Fitting a nanobody to a helical face of a DUF6538 protein

How do you cover a surface where greasy and charged side chains sit side by side? On this DUF6538 domain-containing protein from Vibrionaceae, the site is a mostly helical face that mixes aromatic rings, leucine and isoleucine with amides and charges. A binder has to shield the oily parts from water without leaving buried polar groups short of partners.

The target sequence, which may be one domain of the protein: MYLQKAPNGVYQTRICVPKPLQSFGYPFDIKVSLRTKERSEAIARNFIVANYLRLAIGSIDPSHPPKFAHFKSVLDQKIDNIRHTFAAESISYGHPKFRPFESGVIS

The starting nanobody: QVQLQESGGGLVQPGGSLRLSCAASGSISSIDLVGWYRQAPGKQREPVAISPAGVSPGYAEPVKGRFTISRDNAQNKVYLQMNSLKPEDTAVYYCWLLSSSEMTFSWGQGTQVTVSS

Predicted complex (target, then binder):
Amino acid sequence: MYLQKAPNGVYQTRICVPKPLQSFGYPFDIKVSLRTKERSEAIARNFIVANYLRLAIGSIDPSHPPKFAHFKSVLDQKIDNIRHTFAAESISYGHPKFRPFESGVIS
Amino acid sequence: QVQLQESGGGLVQPGGSLRLSCAASGSISSIDLVGWYRQAPGKQREPVAISPAGVSPGYAEPVKGRFTISRDNAQNKVYLQMNSLKPEDTAVYYCWLLSSSEMTFSWGQGTQVTVSS
């Protein structure tokens, strides 16, 4: 699991999928764009996204994994929700203009 | 709606220790991620530690080996044990949580940590 810079300069996180899941049709790795070319912002976003990926993969029962297409569909929705906290002015960790959501509220 | 309240900040000498606490109020049906961020005056907020449910914690490089995050799910509390404190650890520390099932991302109000001789 680690932070990478893609060829287009946009940062992404990459996690290798455990080998038992690969035998059920999961890919070798999963990559998720952090939607930034700025390293300090990428580090902050990666901290949430990479650890969410560890949680998502760690929650799979390796003896009864869901089909990868289903797992990926759910994962993409959750990542998309996390990305909403990355709105340009809302997510920039050099700019004190915004805190993420107030305690316990999604709007 | 979950409210977060940090405590345990204060003034400490370099090499000292502090333990931050974060109390969550209200009902939490599922907590996927809990963590700590910090922000020093004039600097960007930066990650400190994160605890995914059922998976080993993650730490930012400047604090690895010195800080330990833990949680008490029965009491809905999150802790940050900070050892070997350095002046560059001076910041306001914020607790946060993410419940992906309820689609909530919550922040606390912060607690000041000052490391100065």

Every structure and binding effect here is a computer prediction, with nothing measured. Each mutant is made from the best design so far, called the incumbent. Edits always refer to the binder, whose three binding loops are CDR1, CDR2 and CDR3.

What do Asp32Arg in CDR1 and Leu98Tyr in CDR3 do together? Predicted binding is about the same, so the starting design stays. Arg32 keeps the aspartate's contact with target Leu55, gives up target Tyr52 and hydrogen-bonds to target Ser59. Tyr98 lies against target Ile82 as the leucine did, adding a hydrogen bond to target Asn81. The binder shifts and loses other contacts with that same Tyr52, which may offset the new bonds.

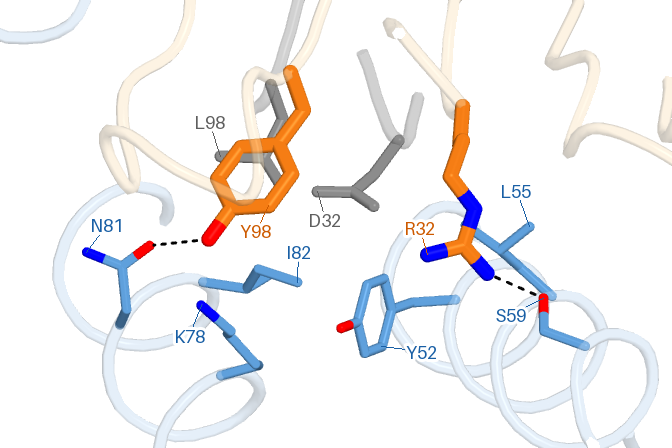
Leu98Tyr and Asp32Arg, with old side chains in gray, new ones in orange, and target residues including Tyr52, Ser59 and Asn81 in blue. Only one of the repeated predictions is pictured each time, with dashes for its possible hydrogen bonds; the description keeps to bonds found in a majority of the models.

What about Ala53Arg in CDR2? The modelled interaction gets stronger, and this mutant becomes the incumbent. Alanine hardly reaches target Leu55, whereas arginine rests against it in a shifted pose. Arginine has a hydrocarbon stalk beneath its charged tip, and that extra reach probably lets it cover the leucine.

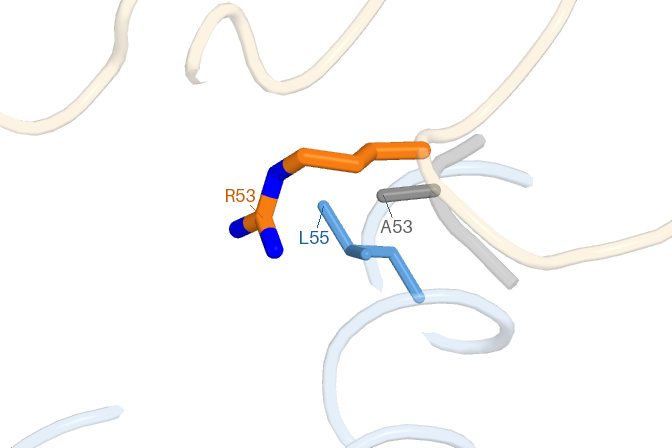
Ala53Arg beside target Leu55.

How does Asp32Trp fare alongside Phe105Val in CDR3? Predicted binding is much weaker, and both are dropped. Trp32 retains target Tyr52 and Leu55 and adds target Lys78, while Val105 still meets target Thr85. However, the pose moves and binder Ser100 loses its packing against target Lys78. Added bulk in one loop or lost bulk in the other could be responsible.

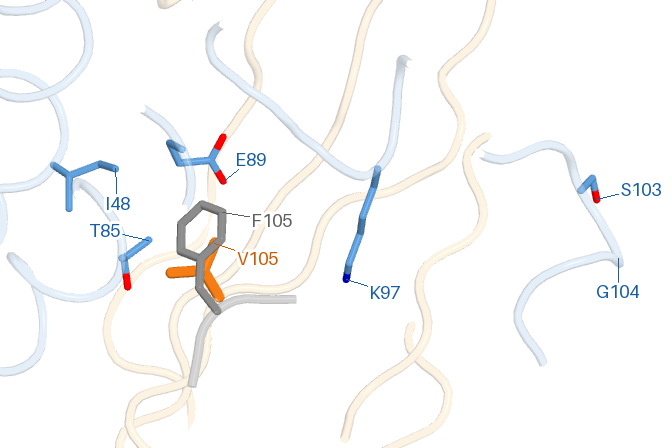
Phe105Val among target residues including Ile48, Thr85 and Glu89.

What happens with Pro52Ser in CDR2 and Ser100Glu in CDR3? The pair is expected to hurt badly and is not kept. Glu100 forms a salt bridge with target Lys78, but gives up the serine's contact with target Ile82 and its backbone hydrogen bond to target Asn81. Ser52 only grazes that asparagine, which the proline sat against. Losing proline's rigid ring may also loosen CDR2.

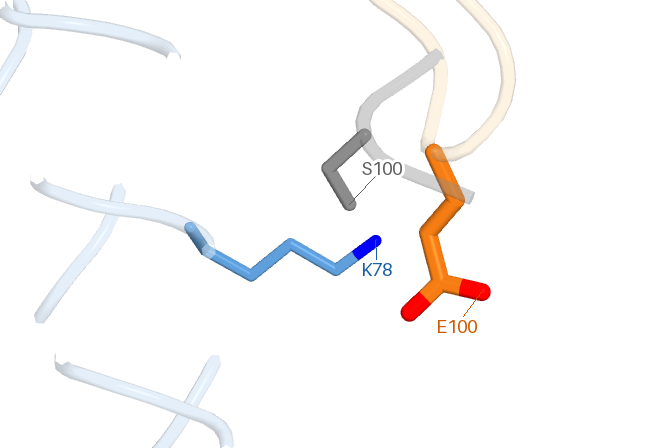
Ser100Glu beside target Lys78, with the old binder laid onto the new pose.

And Pro57Trp in CDR2 with Met103Leu in CDR3? This is predicted to be very damaging, so the incumbent stands. Beforehand, Pro57 only brushes target Arg54, and Met103 lies across target Asn81 and His84. The mutant cannot be placed reliably on the target, so there are no new contacts to explain the loss.

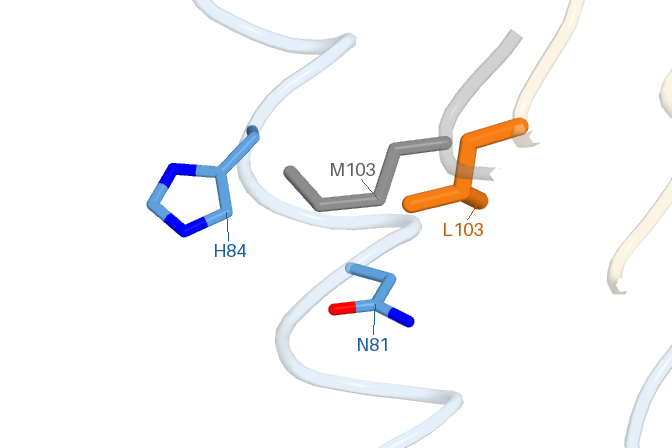
Met103Leu near target Asn81 and His84, with the mutant laid onto the earlier design's pose.

Does Thr104Gln in CDR3 make a difference? It is predicted to be tolerated, with no clear gain, and is left behind. Threonine touches target Ser103, while glutamine just skims target Phe101. Giving up the threonine contact apparently costs little.

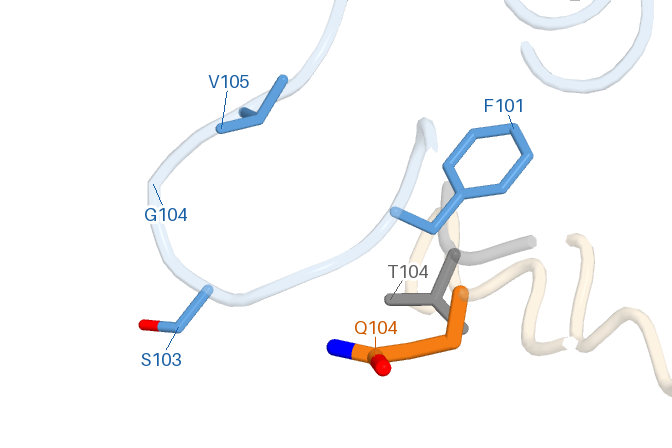
Thr104Gln near target Phe101, Ser103, Gly104 and Val105.

What comes of pairing Ser100Asn with Phe105His? The modelled interaction holds about level, and the incumbent is unchanged. Asn100 hydrogen-bonds to target Lys78 and Asn81 and touches target Tyr52, but leaves target Ile82. His105 keeps target Thr85 and adds a backbone hydrogen bond with target Gly104 as the pose shifts. New hydrogen bonds replace bonds to water, which may be why they bring no net gain.

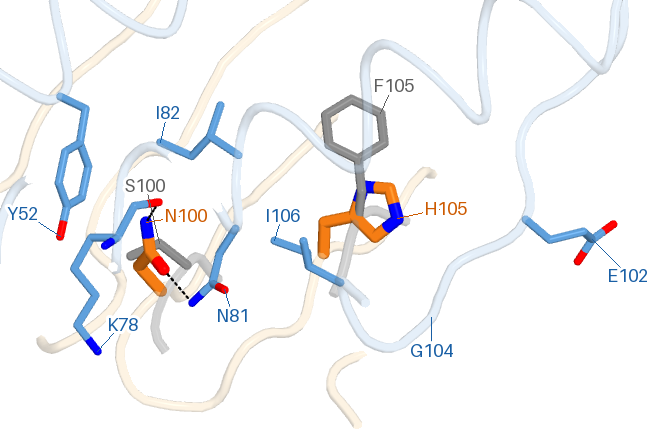
Phe105His and Ser100Asn with target residues including Tyr52, Lys78, Asn81 and Gly104.

What does Val55Ser do on its own in CDR2? Predicted binding becomes far weaker, so valine stays. Valine leans on target Arg54, whereas serine finds no lasting partner. The neighbouring binder Ser56 also loses its hydrogen bonds to that arginine, and a new salt bridge between binder Asp32 and target Lys78 does not compensate. The branched, nonpolar valine seems to hold this stretch of loop in position.

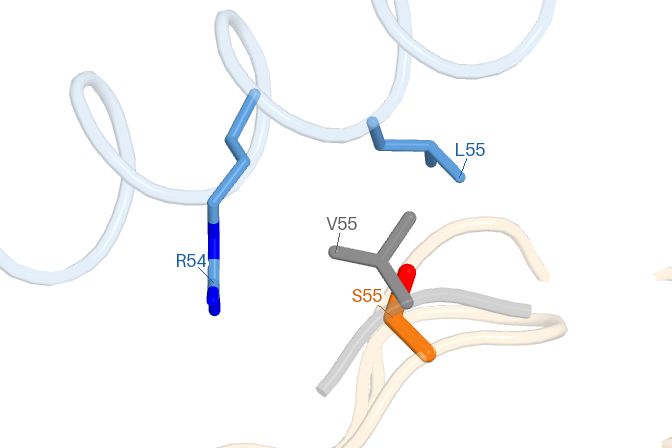
Val55Ser beside target Arg54 and Leu55.

How about Val55Asp, combined with Thr104Gln? The modelled interaction gets much weaker, and neither edit is kept. Asp55 replaces valine's packing with a salt bridge to target Arg54, but binder Ser56 loses a hydrogen bond to the same residue, and Gln104 has no stable contact. Since Thr104Gln alone was tolerated, suspicion falls on the aspartate. Even a complementary charge appears to be a poor substitute for valine here.

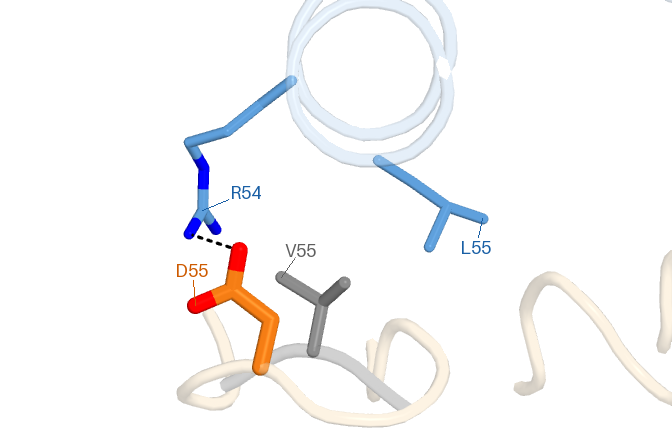
Val55Asp beside target Arg54 and Leu55.

Where do Ser100Asp and Phe105Trp lead? Predicted binding hardly changes, so the incumbent remains. Asp100 makes a salt bridge with target Lys78 and a hydrogen bond to target Tyr52, at the expense of contacts with target Asn81 and Ile82. Trp105 hydrogen-bonds to target Thr85 and spreads onto target Ile48 and Phe101. Binder Asp32 slips off target Tyr52, and the gains and losses may simply cancel.

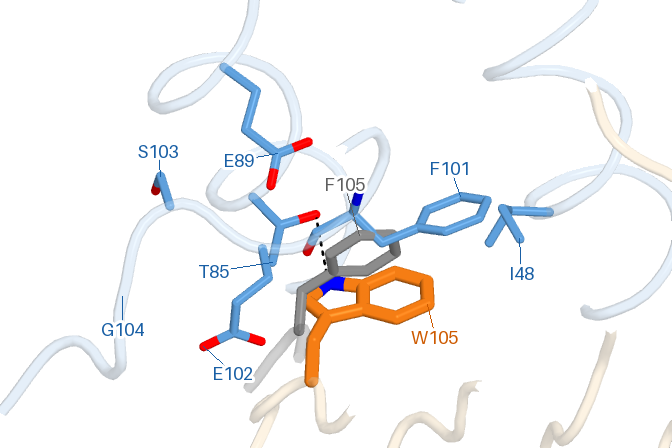
Phe105Trp among target residues including Ile48, Thr85 and Phe101.

What if CDR2 takes both Ser56Gly and Gly58Leu? The combination is expected to hurt severely and is discarded. Ser56 had been hydrogen-bonding to target Arg54, with Gly58 at the fringe of target Phe47 and Asn51. No trustworthy pose emerges for the mutant. Removing a hydroxyl and crowding a glycine site are both plausible causes, but they cannot be separated.

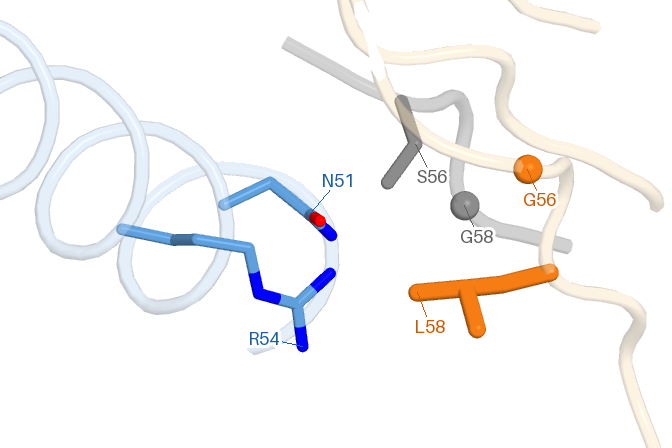
Gly58Leu and Ser56Gly near target Asn51 and Arg54.

How does the same loop respond to Arg53Lys and Gly58Glu? Predicted binding is far weaker, leaving the incumbent in place. Glu58 gains packing and a hydrogen bond with target Asn51, but Lys53 scarcely touches target Leu55, which arginine covered. Lysine preserves the charge without preserving the contact. That loss may matter, as may the cost of fitting a charged side chain where glycine had none.

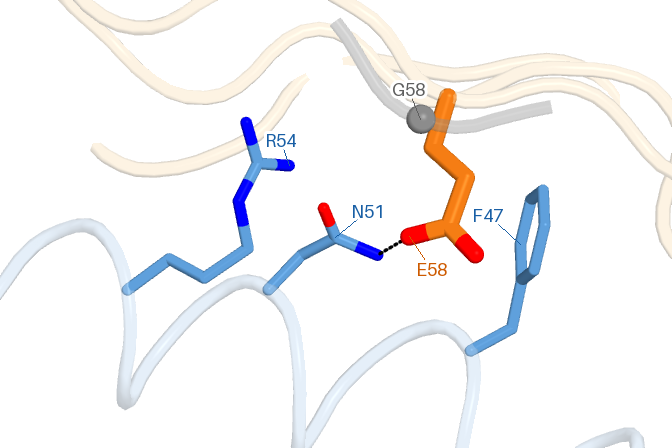
Gly58Glu near target Phe47, Asn51 and Arg54.

What is the effect of Asp32Glu with Pro57Arg? The pair is predicted to be highly damaging and is set aside. Glu32 trades target Tyr52 and Leu55 for a salt bridge with target Lys78, and Arg57 finds no steady partner. In the shifted pose, binder Pro52 leaves target Asn51, while binder Val55 and the Ser56 backbone let go of target Arg54. This loosening of CDR2 probably outweighs the new charge pair.

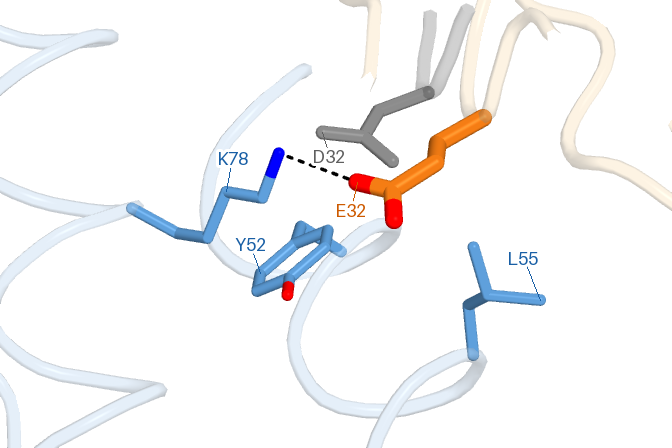
Asp32Glu with target Tyr52, Leu55 and Lys78.

Does Tyr59His in CDR2 change anything? The modelled interaction stays much as it was, and tyrosine is retained. Either ring makes only glancing contact with target Phe47. Although the pose shifts, this position seems peripheral.

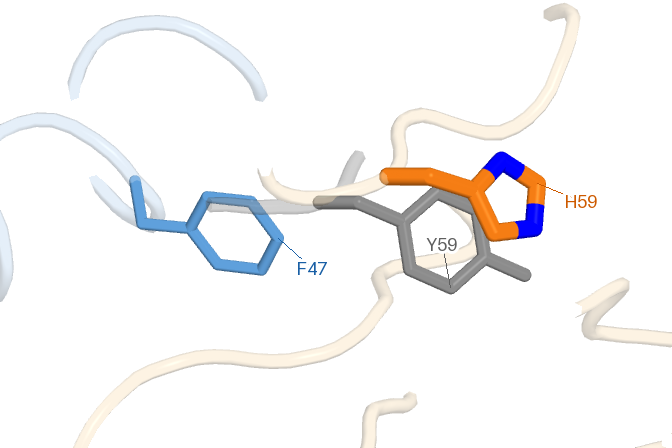
Tyr59His beside target Phe47.

What about the CDR3 neighbours Ser100Ala and Ser101Asp? Together they are predicted to be advantageous, and both join Arg53 in a new incumbent. Ala100 keeps target Lys78 and Ile82, preserves the backbone hydrogen bond to target Asn81, and adds target Tyr52. Asp101 turns serine's hydrogen bond with target Lys78 into a salt bridge. Neither edit is tested alone, but they may divide the work well: the acid reaches the lysine without sacrificing the contacts that acids at position 100 gave up.

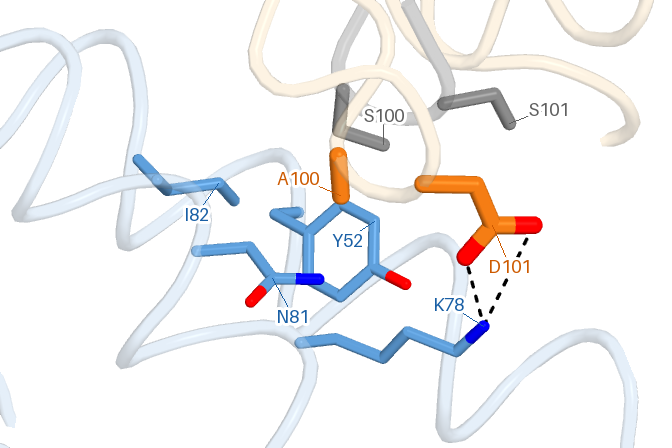
Ser100Ala and Ser101Asp with target Tyr52, Lys78, Asn81 and Ile82.

How do Leu33Asn in CDR1 and Phe105Trp fare on this background? Predicted binding is much weaker, and both are rejected. In the incumbent, Leu33 nestles against target Ile48, Asn51 and Tyr52, and Phe105 meets target Ile48 and Thr85. The mutant's placement is too uncertain to read contacts from. Tryptophan was tolerated in an earlier pairing, which hints that putting a polar amide in the leucine's largely oily niche is the problem.

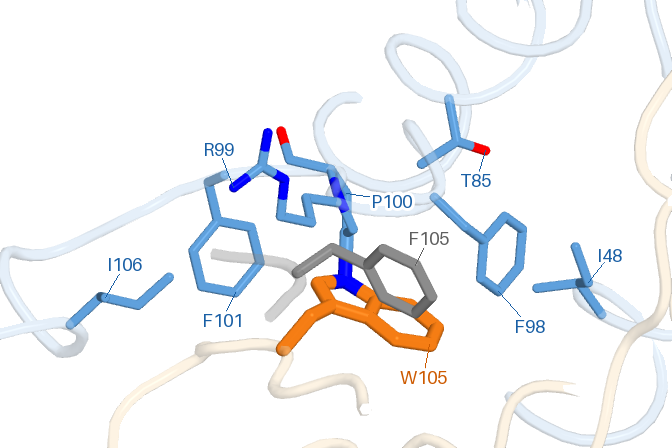
Phe105Trp with target residues including Ile48, Thr85 and Phe98.

What follows from Gly58Ala and Phe105Gln? The modelled interaction gets stronger, making this mutant the incumbent. Gln105 gives up the ring's contact with target Ile48, but hydrogen-bonds to target Thr85 and lies against both it and target Glu89. An amide plausibly suits these polar neighbours. Ala58, like the glycine, makes little contact, though it could stiffen the loop, so the credit belongs to the pair.

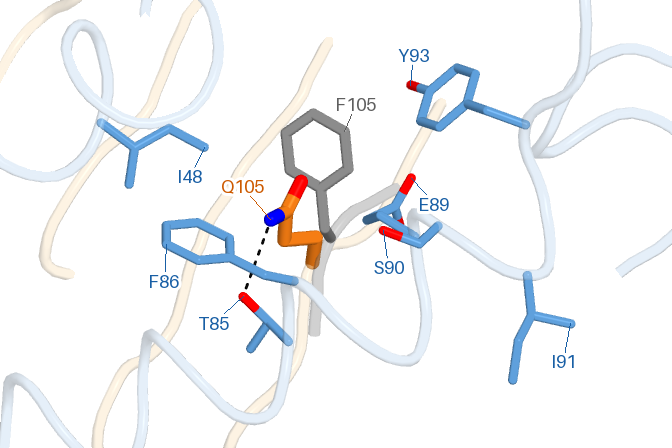
Phe105Gln among target residues including Ile48, Thr85 and Glu89.

And what of two aromatic edits, Leu33Phe and Gln105Trp? They are expected to hurt a great deal, so the incumbent holds. Phe33 keeps target Asn51 and Tyr52 but loses target Ile48. Trp105 picks up that isoleucine while losing the hydrogen bond to target Thr85 and the contact with target Glu89. Binder Arg53 also comes off target Leu55, and binder Leu98 off target Ile82, suggesting that the larger rings push the interface out of register.

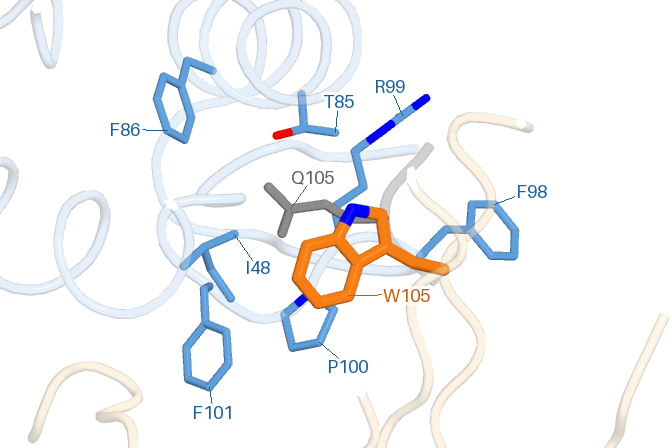
Gln105Trp with target residues including Ile48, Thr85 and Phe86.

The best design overall therefore carries Ala53Arg, Gly58Ala, Ser100Ala, Ser101Asp and Phe105Gln. Its predicted binding is far stronger than the starting nanobody's, and its interface is modelled with confidence.

Its sequence: QVQLQESGGGLVQPGGSLRLSCAASGSISSIDLVGWYRQAPGKQREPVAISPRGVSPAYAEPVKGRFTISRDNAQNKVYLQMNSLKPEDTAVYYCWLLSADEMTQSWGQGTQVTVSS

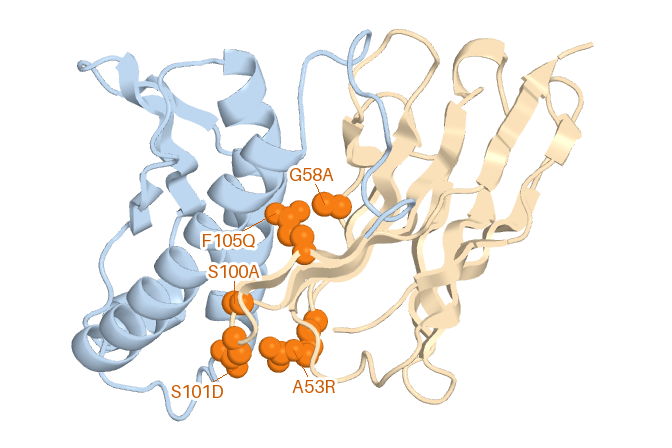
The whole final complex, with the target in pale blue, the binder in pale orange, and side chains that differ from the start as orange spheres.

So what does this target want from a binder? Along the target helix running from Phe47 to Leu55, the predictions favor close nonpolar packing. Binder Leu33, Ile50 and Pro52 supply much of it, and binder Arg53 reaches target Leu55. At target Arg54, they favor a nonpolar valine at binder position 55 beside a hydrogen-bonding serine at 56, with a small residue at 58.

Across the target stretch from Lys78 to Glu89, they favor a mixed CDR3. Binder Leu98 and a small Ala100 cover target Ile82, binder Met103 spans target Asn81 and His84, an acid at binder position 101 pairs with target Lys78, and an amide at binder position 105 bonds to target Thr85.

The predictions argue against a polar replacement for binder Val55. With less certainty, because the edits came in pairs, they also argue against bulk at binder position 58 and against replacing binder Leu33 or the CDR2 prolines. Above all, they disfavor buying a salt bridge with existing packing, a trade that never strengthens the modelled interaction in these mutants.